# Swapping side chains in a nanobody against pantetheine-phosphate adenylyltransferase

The target is pantetheine-phosphate adenylyltransferase from *Massilicoli timonensis*.

Target sequence: MIVYPGTFDPITKGHMELIARAAAQFQEVVVLVMENPAKTCLFSVEERIEMIDHAISGFPNVRVTSGSGLAVQAVQQLGATMMLRGLRSAADFALEETLARNNAHLAPQVETIWMLANAETAFISSSAVKEVLHCGGKIDGYVDAHVKAKLLEKNAHQRI

Starting nanobody: QVQLQESGGGLVQAGGSLRLSCAASGNGDRIYAMGWYRQAPGKEREFVASIVFFGRTKYADSVKGRFTISRDNAKNTVYLQMNSLKPEDTAVYYCAVSRTVRLRRASYVDYWGQGTQVTVSS

Modelled complex:
Amino acid sequence: MIVYPGTFDPITKGHMELIARAAAQFQEVVVLVMENPAKTCLFSVEERIEMIDHAISGFPNVRVTSGSGLAVQAVQQLGATMMLRGLRSAADFALEETLARNNAHLAPQVETIWMLANAETAFISSSAVKEVLHCGGKIDGYVDAHVKAKLLEKNAHQRI
Amino acid sequence: QVQLQESGGGLVQAGGSLRLSCAASGNGDRIYAMGWYRQAPGKEREFVASIVFFGRTKYADSVKGRFTISRDNAKNTVYLQMNSLKPEDTAVYYCAVSRTVRLRRASYVDYWGQGTQVTVSS
Repeated sequence: MIVYPGTFDPITKGHMELIARAAAQFQEVVVLVMENPAKTCLFSVEERIEMIDHAISGFPNVRVTSGSGLAVQAVQQLGATMMLRGLRSAADFALEETLARNNAHLAPQVETIWMLANAETAFISSSAVKEVLHCGGKIDGYVDAHVKAKLLEKNAHQRI
Repeated sequence: QVQLQESGGGLVQAGGSLRLSCAASGNGDRIYAMGWYRQAPGKEREFVASIVFFGRTKYADSVKGRFTISRDNAKNTVYLQMNSLKPEDTAVYYCAVSRTVRLRRASYVDYWGQGTQVTVSS
């Protein structure tokens, strides 16, 4: 079992590319939506779980849940020893190295496994999706159709 | 820890109806899916129905159109309305809950009820 923690606000094609590759390599993948009451998210935890559940419907060995507090401790509470992180660039590695060293100190039984994003999806982030949508750009290349519908619904309420 | 309290089993004639209930109590884990499995004598435990917190339902093919699952989120209680019961529906019915939104695999069940007997006479 490998656990993929993140905010997923919302889940993107970049996330799904990593999830699909992890599902091919590991017996089970758990997508872990991190709850942070201090962080302003566009979608509730429940909305994010619903969108991820829809996106993973084709992967019988992938499931989704939520957790709070330190991501590495939430991974331990699921009974896992492996945590997946994505790398899109060298700047990501510098930040992820520091995070992985702190997590190894906090939870020595949890190994950080990095996966290098494919070049075709490396530009995709939840922040990029929200910025492109805010500026009136097309988001079809960033998110699936279900997530696009949810984003458009949320954006229409905010315009009014 | 989550504790599950099942009720509503019993003996009924073929074509009859029963309503099962299962209340989840306790502290700690968020429960995202609730549902039912059943086990007939000499058979493996099989999925019957599930409902997730946002309302999506799933049914085994053998019960579609006859069984209806519902949930009261405020009471953390799941219900199974079983109509047009057949002798092959005779089994022990187990309440099942998960911290994930998937229940179709027994390995995803985090907590099991004690089971309630349903007997359908011909």

Every structure and outcome here is computed, so each verdict comes from scoring a predicted interface and not from an experiment.

## 1. What does swapping binder arginine 56 to histidine do?

The variant ranks lower than the parent sequence, the best design so far, which is replaced only when a variant outranks it. Arg56 in CDR2 forms a salt bridge with the target's Asp53, while histidine makes no lasting contact. Being shorter and mostly uncharged, it probably cannot sustain that pairing.

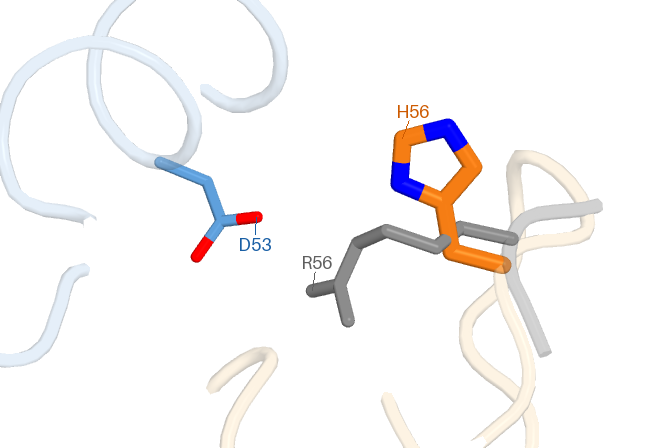
Arginine 56 to histidine beside target Asp53, with the old side chain gray, the new one orange and the target blue. Dashes in these pictures mark polar contacts in a single prediction; the discussion ignores those that don't recur across predictions.

## 2. How does binder arginine 30 to isoleucine fare?

Predicted affinity is about unchanged, and Arg30 stays. Its salt bridges from CDR1 to target Glu35 and Glu46 give way to glancing contact with Glu35 and Ser66. Binder Arg105 meanwhile settles against target Pro60, so the bridges may be dispensable, or their loss offset.

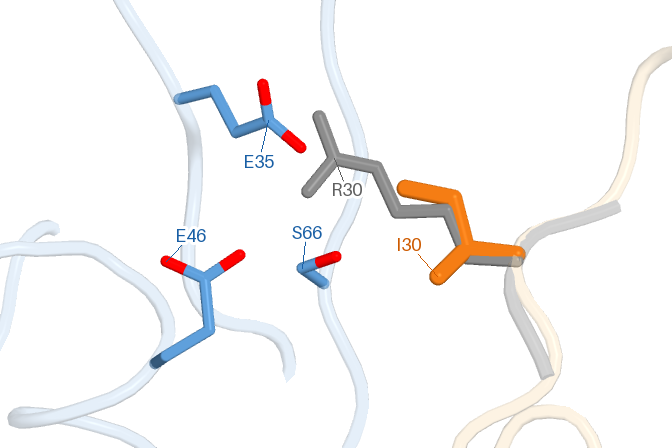
Arginine 30 to isoleucine, with target Glu35, Glu46 and Ser66.

## 3. What about binder phenylalanine 54 to asparagine?

This variant underperforms badly in silico. Phe54 lies against Glu50 and Asp53 on a target helix, but with asparagine the nanobody cannot be placed reliably. A small polar side chain probably lacks the ring's broad packing surface.

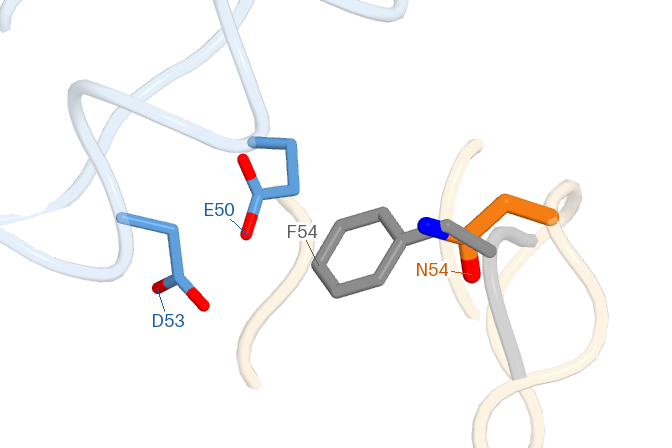
Phenylalanine 54 to asparagine, with target Glu50 and Asp53.

## 4. What follows from binder tyrosine 32 to serine?

Predicted affinity falls steeply. Tyr32 in CDR1 rests on target Ile49 and Ser66 and hydrogen-bonds to the latter, whereas the variant has no dependable binding geometry. Serine keeps a hydroxyl but presumably lacks the reach and bulk needed here.

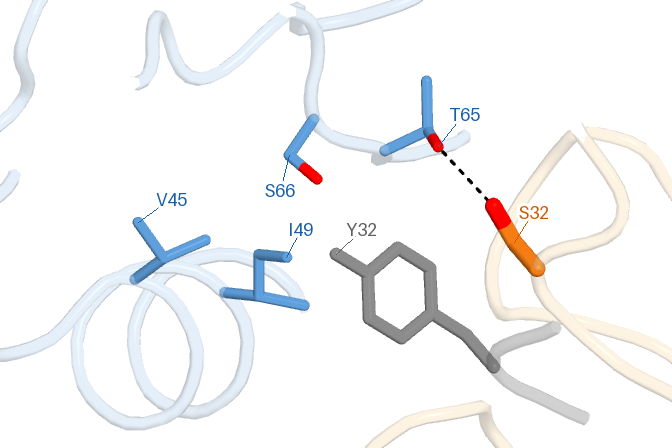
Tyrosine 32 to serine, with target Val45, Ile49, Thr65 and Ser66.

## 5. Where does binder tyrosine 108 to phenylalanine rank?

It ranks about level with the parent sequence, which keeps its tyrosine. Removing this CDR3 hydroxyl costs a hydrogen bond to the backbone of target Pro60, but the ring still leans on target Arg63. That bond appears to matter little.

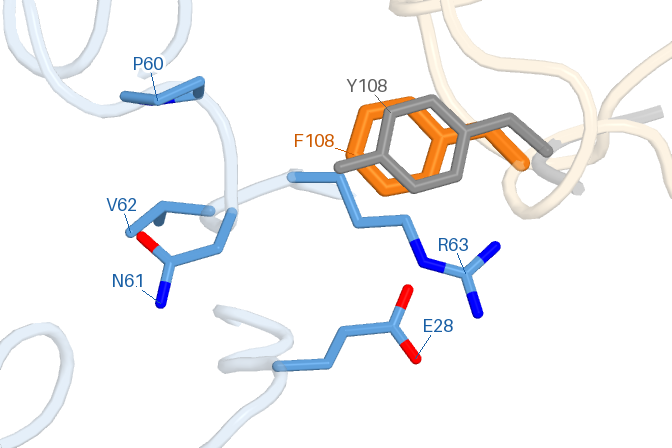
Tyrosine 108 to phenylalanine, near target Pro60 and Arg63.

## 6. How does binder tyrosine 108 to glycine compare?

The variant is far inferior by the score. Glycine leaves no side chain to meet target Arg63, and the modelled complex becomes uncertain. Since phenylalanine is tolerated, the ring looks like the useful part, though added loop flexibility may also hurt.

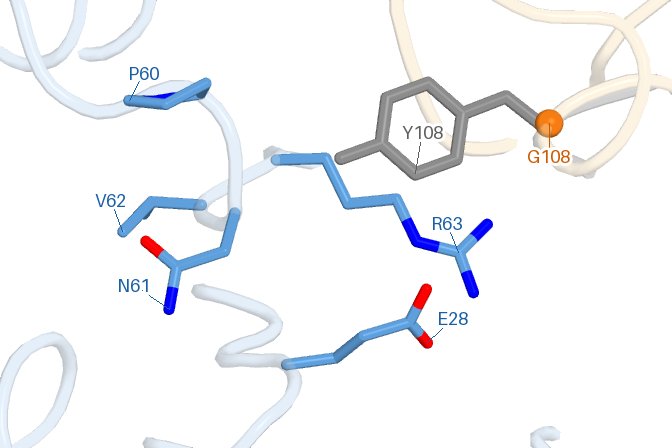
Tyrosine 108 to glycine, overlaid on the parent's pose near target Pro60 and Arg63.

## 7. What does binder tyrosine 32 to glutamate do?

It ranks far lower. The parent's ring sits against target Ile49 and Ser66, while the variant finds no convincing placement. Together with the serine result, this suggests that a polar side chain cannot replace aromatic packing beside the hydrophobic Ile49.

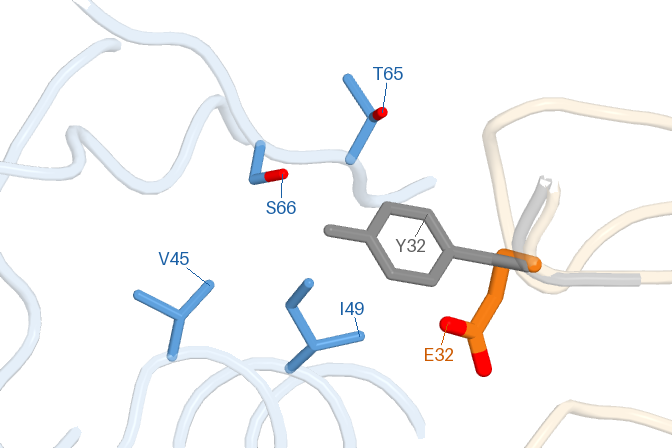
Tyrosine 32 to glutamate, overlaid on the parent's pose near target Ile49 and Ser66.

## 8. What happens with binder arginine 56 to proline?

Predicted affinity falls sharply. Proline cannot form the salt bridge to target Asp53, and no trustworthy complex emerges. Histidine also gives up that bridge at less cost, so proline may additionally strain the CDR2 backbone.

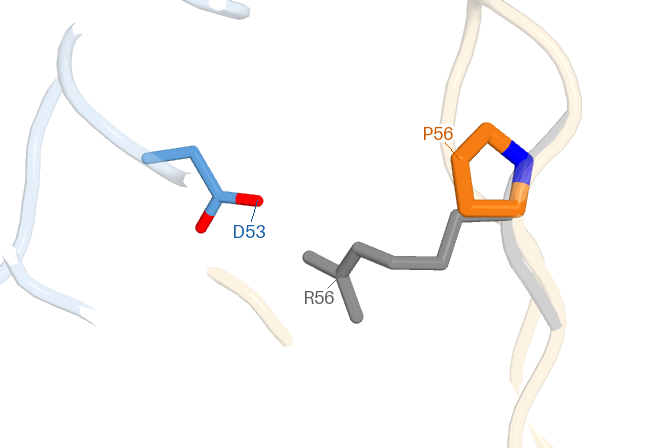
Arginine 56 to proline, overlaid on the parent's pose beside target Asp53.

## 9. How does binder threonine 100 to valine fare?

The swap underperforms in silico. Thr100 in CDR3 touches target Arg63 and Val64, while the similarly shaped valine touches Arg63 and Thr65. Threonine's polarity may help, but this small shift in contacts does not explain the result.

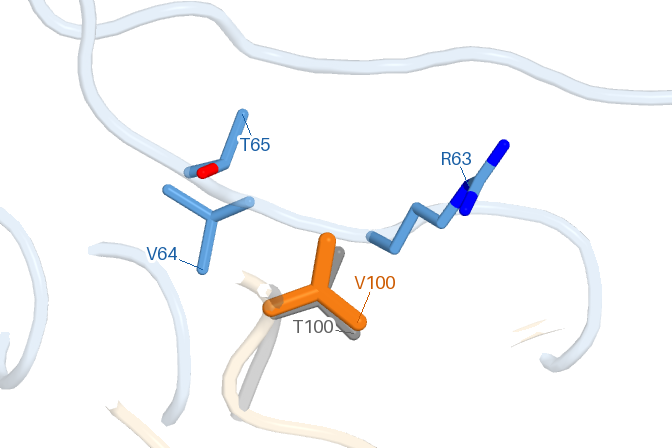
Threonine 100 to valine, with target Arg63, Val64 and Thr65.

## 10. What about binder phenylalanine 54 to tyrosine?

Predicted affinity rises, and Tyr54 joins the parent sequence. The ring still lies against target Glu50 and Asp53, and its new hydroxyl hydrogen-bonds to Asp53. The gain plausibly comes from giving an acidic residue a donor while preserving the packing.

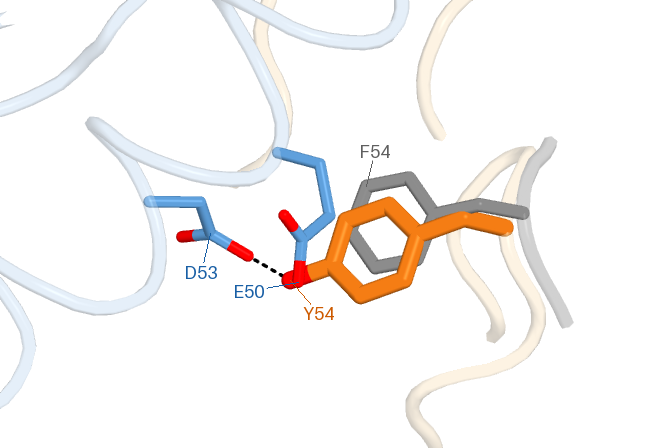
Phenylalanine 54 to tyrosine, with target Glu50 and Asp53.

## 11. Where does binder tyrosine 108 to aspartate rank?

It ranks lower than the updated parent sequence. A ring resting on target Arg63 becomes a negative charge near target Glu28, which likely repels it. Elsewhere, binder Arg105 gains a salt bridge with Glu28, while binder Arg102 loses its bridge to target Asp53.

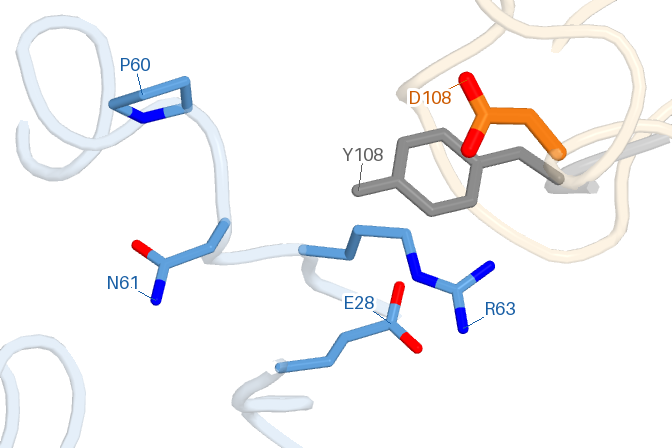
Tyrosine 108 to aspartate, near target Glu28 and Arg63.

## 12. What follows from binder valine 101 to threonine?

This variant outperforms the parent sequence in silico and takes its place. Like valine, threonine contacts target Asp53 and Val64 and pairs with Val64 backbone to backbone. It also hydrogen-bonds to Asp53, the probable benefit of adding a hydroxyl with little change in shape.

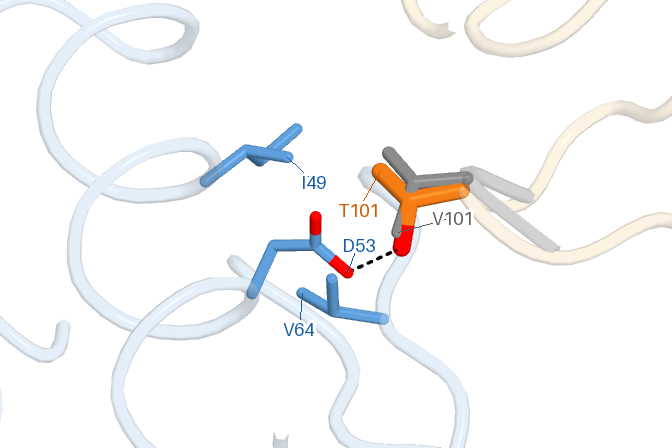
Valine 101 to threonine, with target Ile49, Asp53 and Val64.

## 13. How does binder phenylalanine 53 to lysine compare?

By the score, lysine is inferior. Phe53 spans Glu46, Ile49 and Glu50 on the target helix, whereas lysine engages only Glu46, through packing and a salt bridge. The lost coverage seems to outweigh both that bridge and a new hydrogen bond from binder Arg30 to target Ser68.

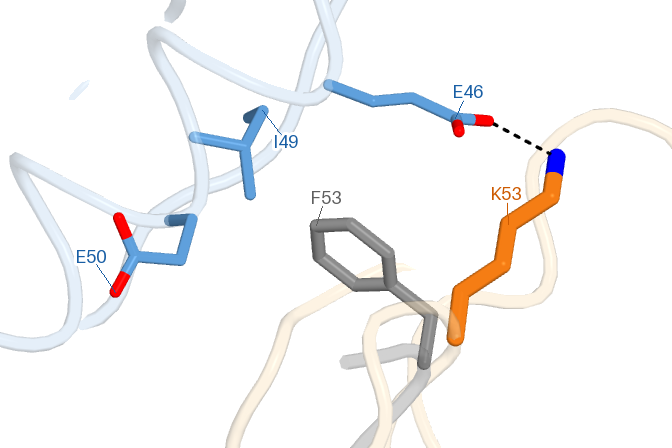
Phenylalanine 53 to lysine, with target Glu46, Ile49 and Glu50.

## 14. What happens with binder arginine 102 to serine?

The variant ranks higher, so Ser102 is carried forward. Arginine forms a salt bridge with target Asp53, rests on Ile56 and hydrogen-bonds to the backbones of Ile56, Phe59 and Val62. Serine simply sits against target Arg63.

Nearby, binder Thr101 gains a hydrogen bond to the backbone of target Val64, and binder Arg104 meets target Pro60, while binder Tyr108 loses its bond to Pro60. The smaller residue may let CDR3 settle better, though the contacts alone do not explain the gain.

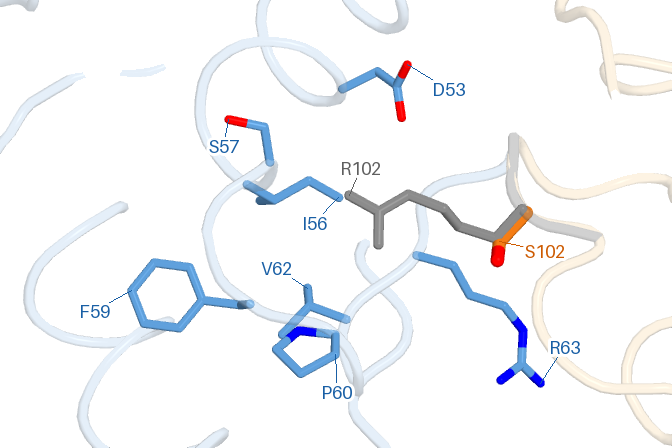
Arginine 102 to serine, near target Asp53, Ile56, Phe59, Val62 and Arg63.

## 15. What does binder lysine 58 to asparagine do?

Predicted affinity holds about steady, and the parent sequence keeps Lys58. Neither side chain makes sustained contact with the target, which probably accounts for the tie.

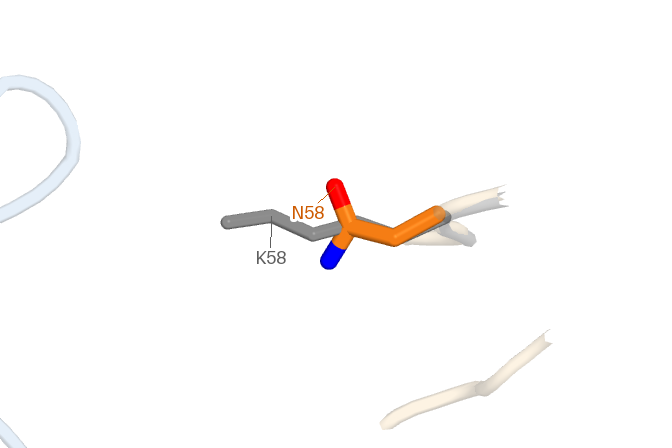
Lysine 58 to asparagine, with no target residue close enough to draw.

## 16. How does binder tyrosine 54 to arginine fare?

Arginine underperforms in silico. It keeps contact with target Glu50 but loses tyrosine's packing and hydrogen bond with Asp53. As the asparagine variant also suggests, this spot seems to prefer a ring, despite its acidic neighbors.

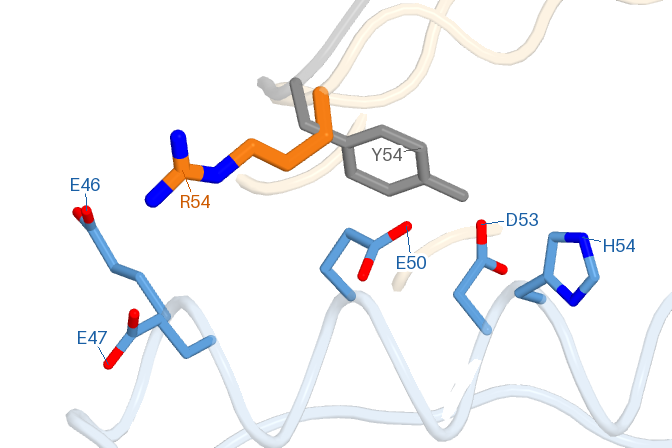
Tyrosine 54 to arginine, near target Glu50 and Asp53.

## What does this target want from a binder?

The best design combines phenylalanine 54 to tyrosine, valine 101 to threonine and arginine 102 to serine. It ranks far higher than the starting nanobody, and its interface is predicted with confidence.

Final nanobody: QVQLQESGGGLVQAGGSLRLSCAASGNGDRIYAMGWYRQAPGKEREFVASIVFYGRTKYADSVKGRFTISRDNAKNTVYLQMNSLKPEDTAVYYCAVSRTTSLRRASYVDYWGQGTQVTVSS

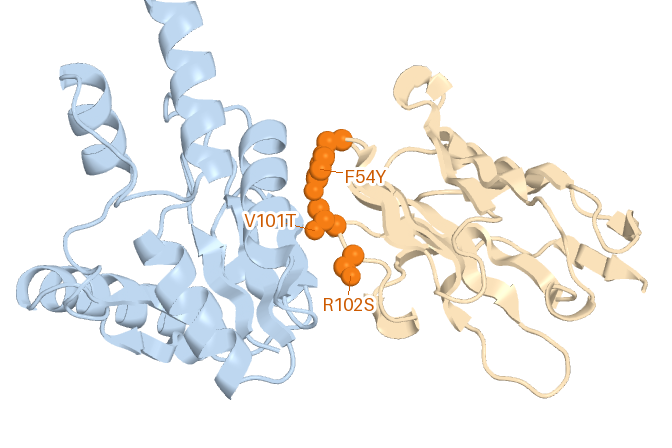
The final complex, with the target pale blue, the binder pale orange and the changed side chains as orange spheres.

The predictions favor aromatic side chains at four binder positions. Tyr32 covers target Ile49 and Ser66, Phe53 and Tyr54 lie along the acidic helix, and tyrosine or phenylalanine at 108 meets target Arg63.

Around the target's Asp53, they favor a positive charge at binder position 56 and hydroxyls at 54 and 101 that add hydrogen bonds without sacrificing packing. CDR3 follows the target strand from Arg63 to Thr65, making backbone hydrogen bonds through binder Arg99 and Thr101. It does best with small polar neighbors, threonine at 100 and serine at 102. Binder positions 30 and 58 each tolerate the one swap tried.

The predictions argue against trading the rings for small or charged residues, and against histidine or especially proline at binder position 56. Even along the acidic helix, where lysine or arginine might look like a natural partner, aromatic side chains rank higher at binder positions 53 and 54.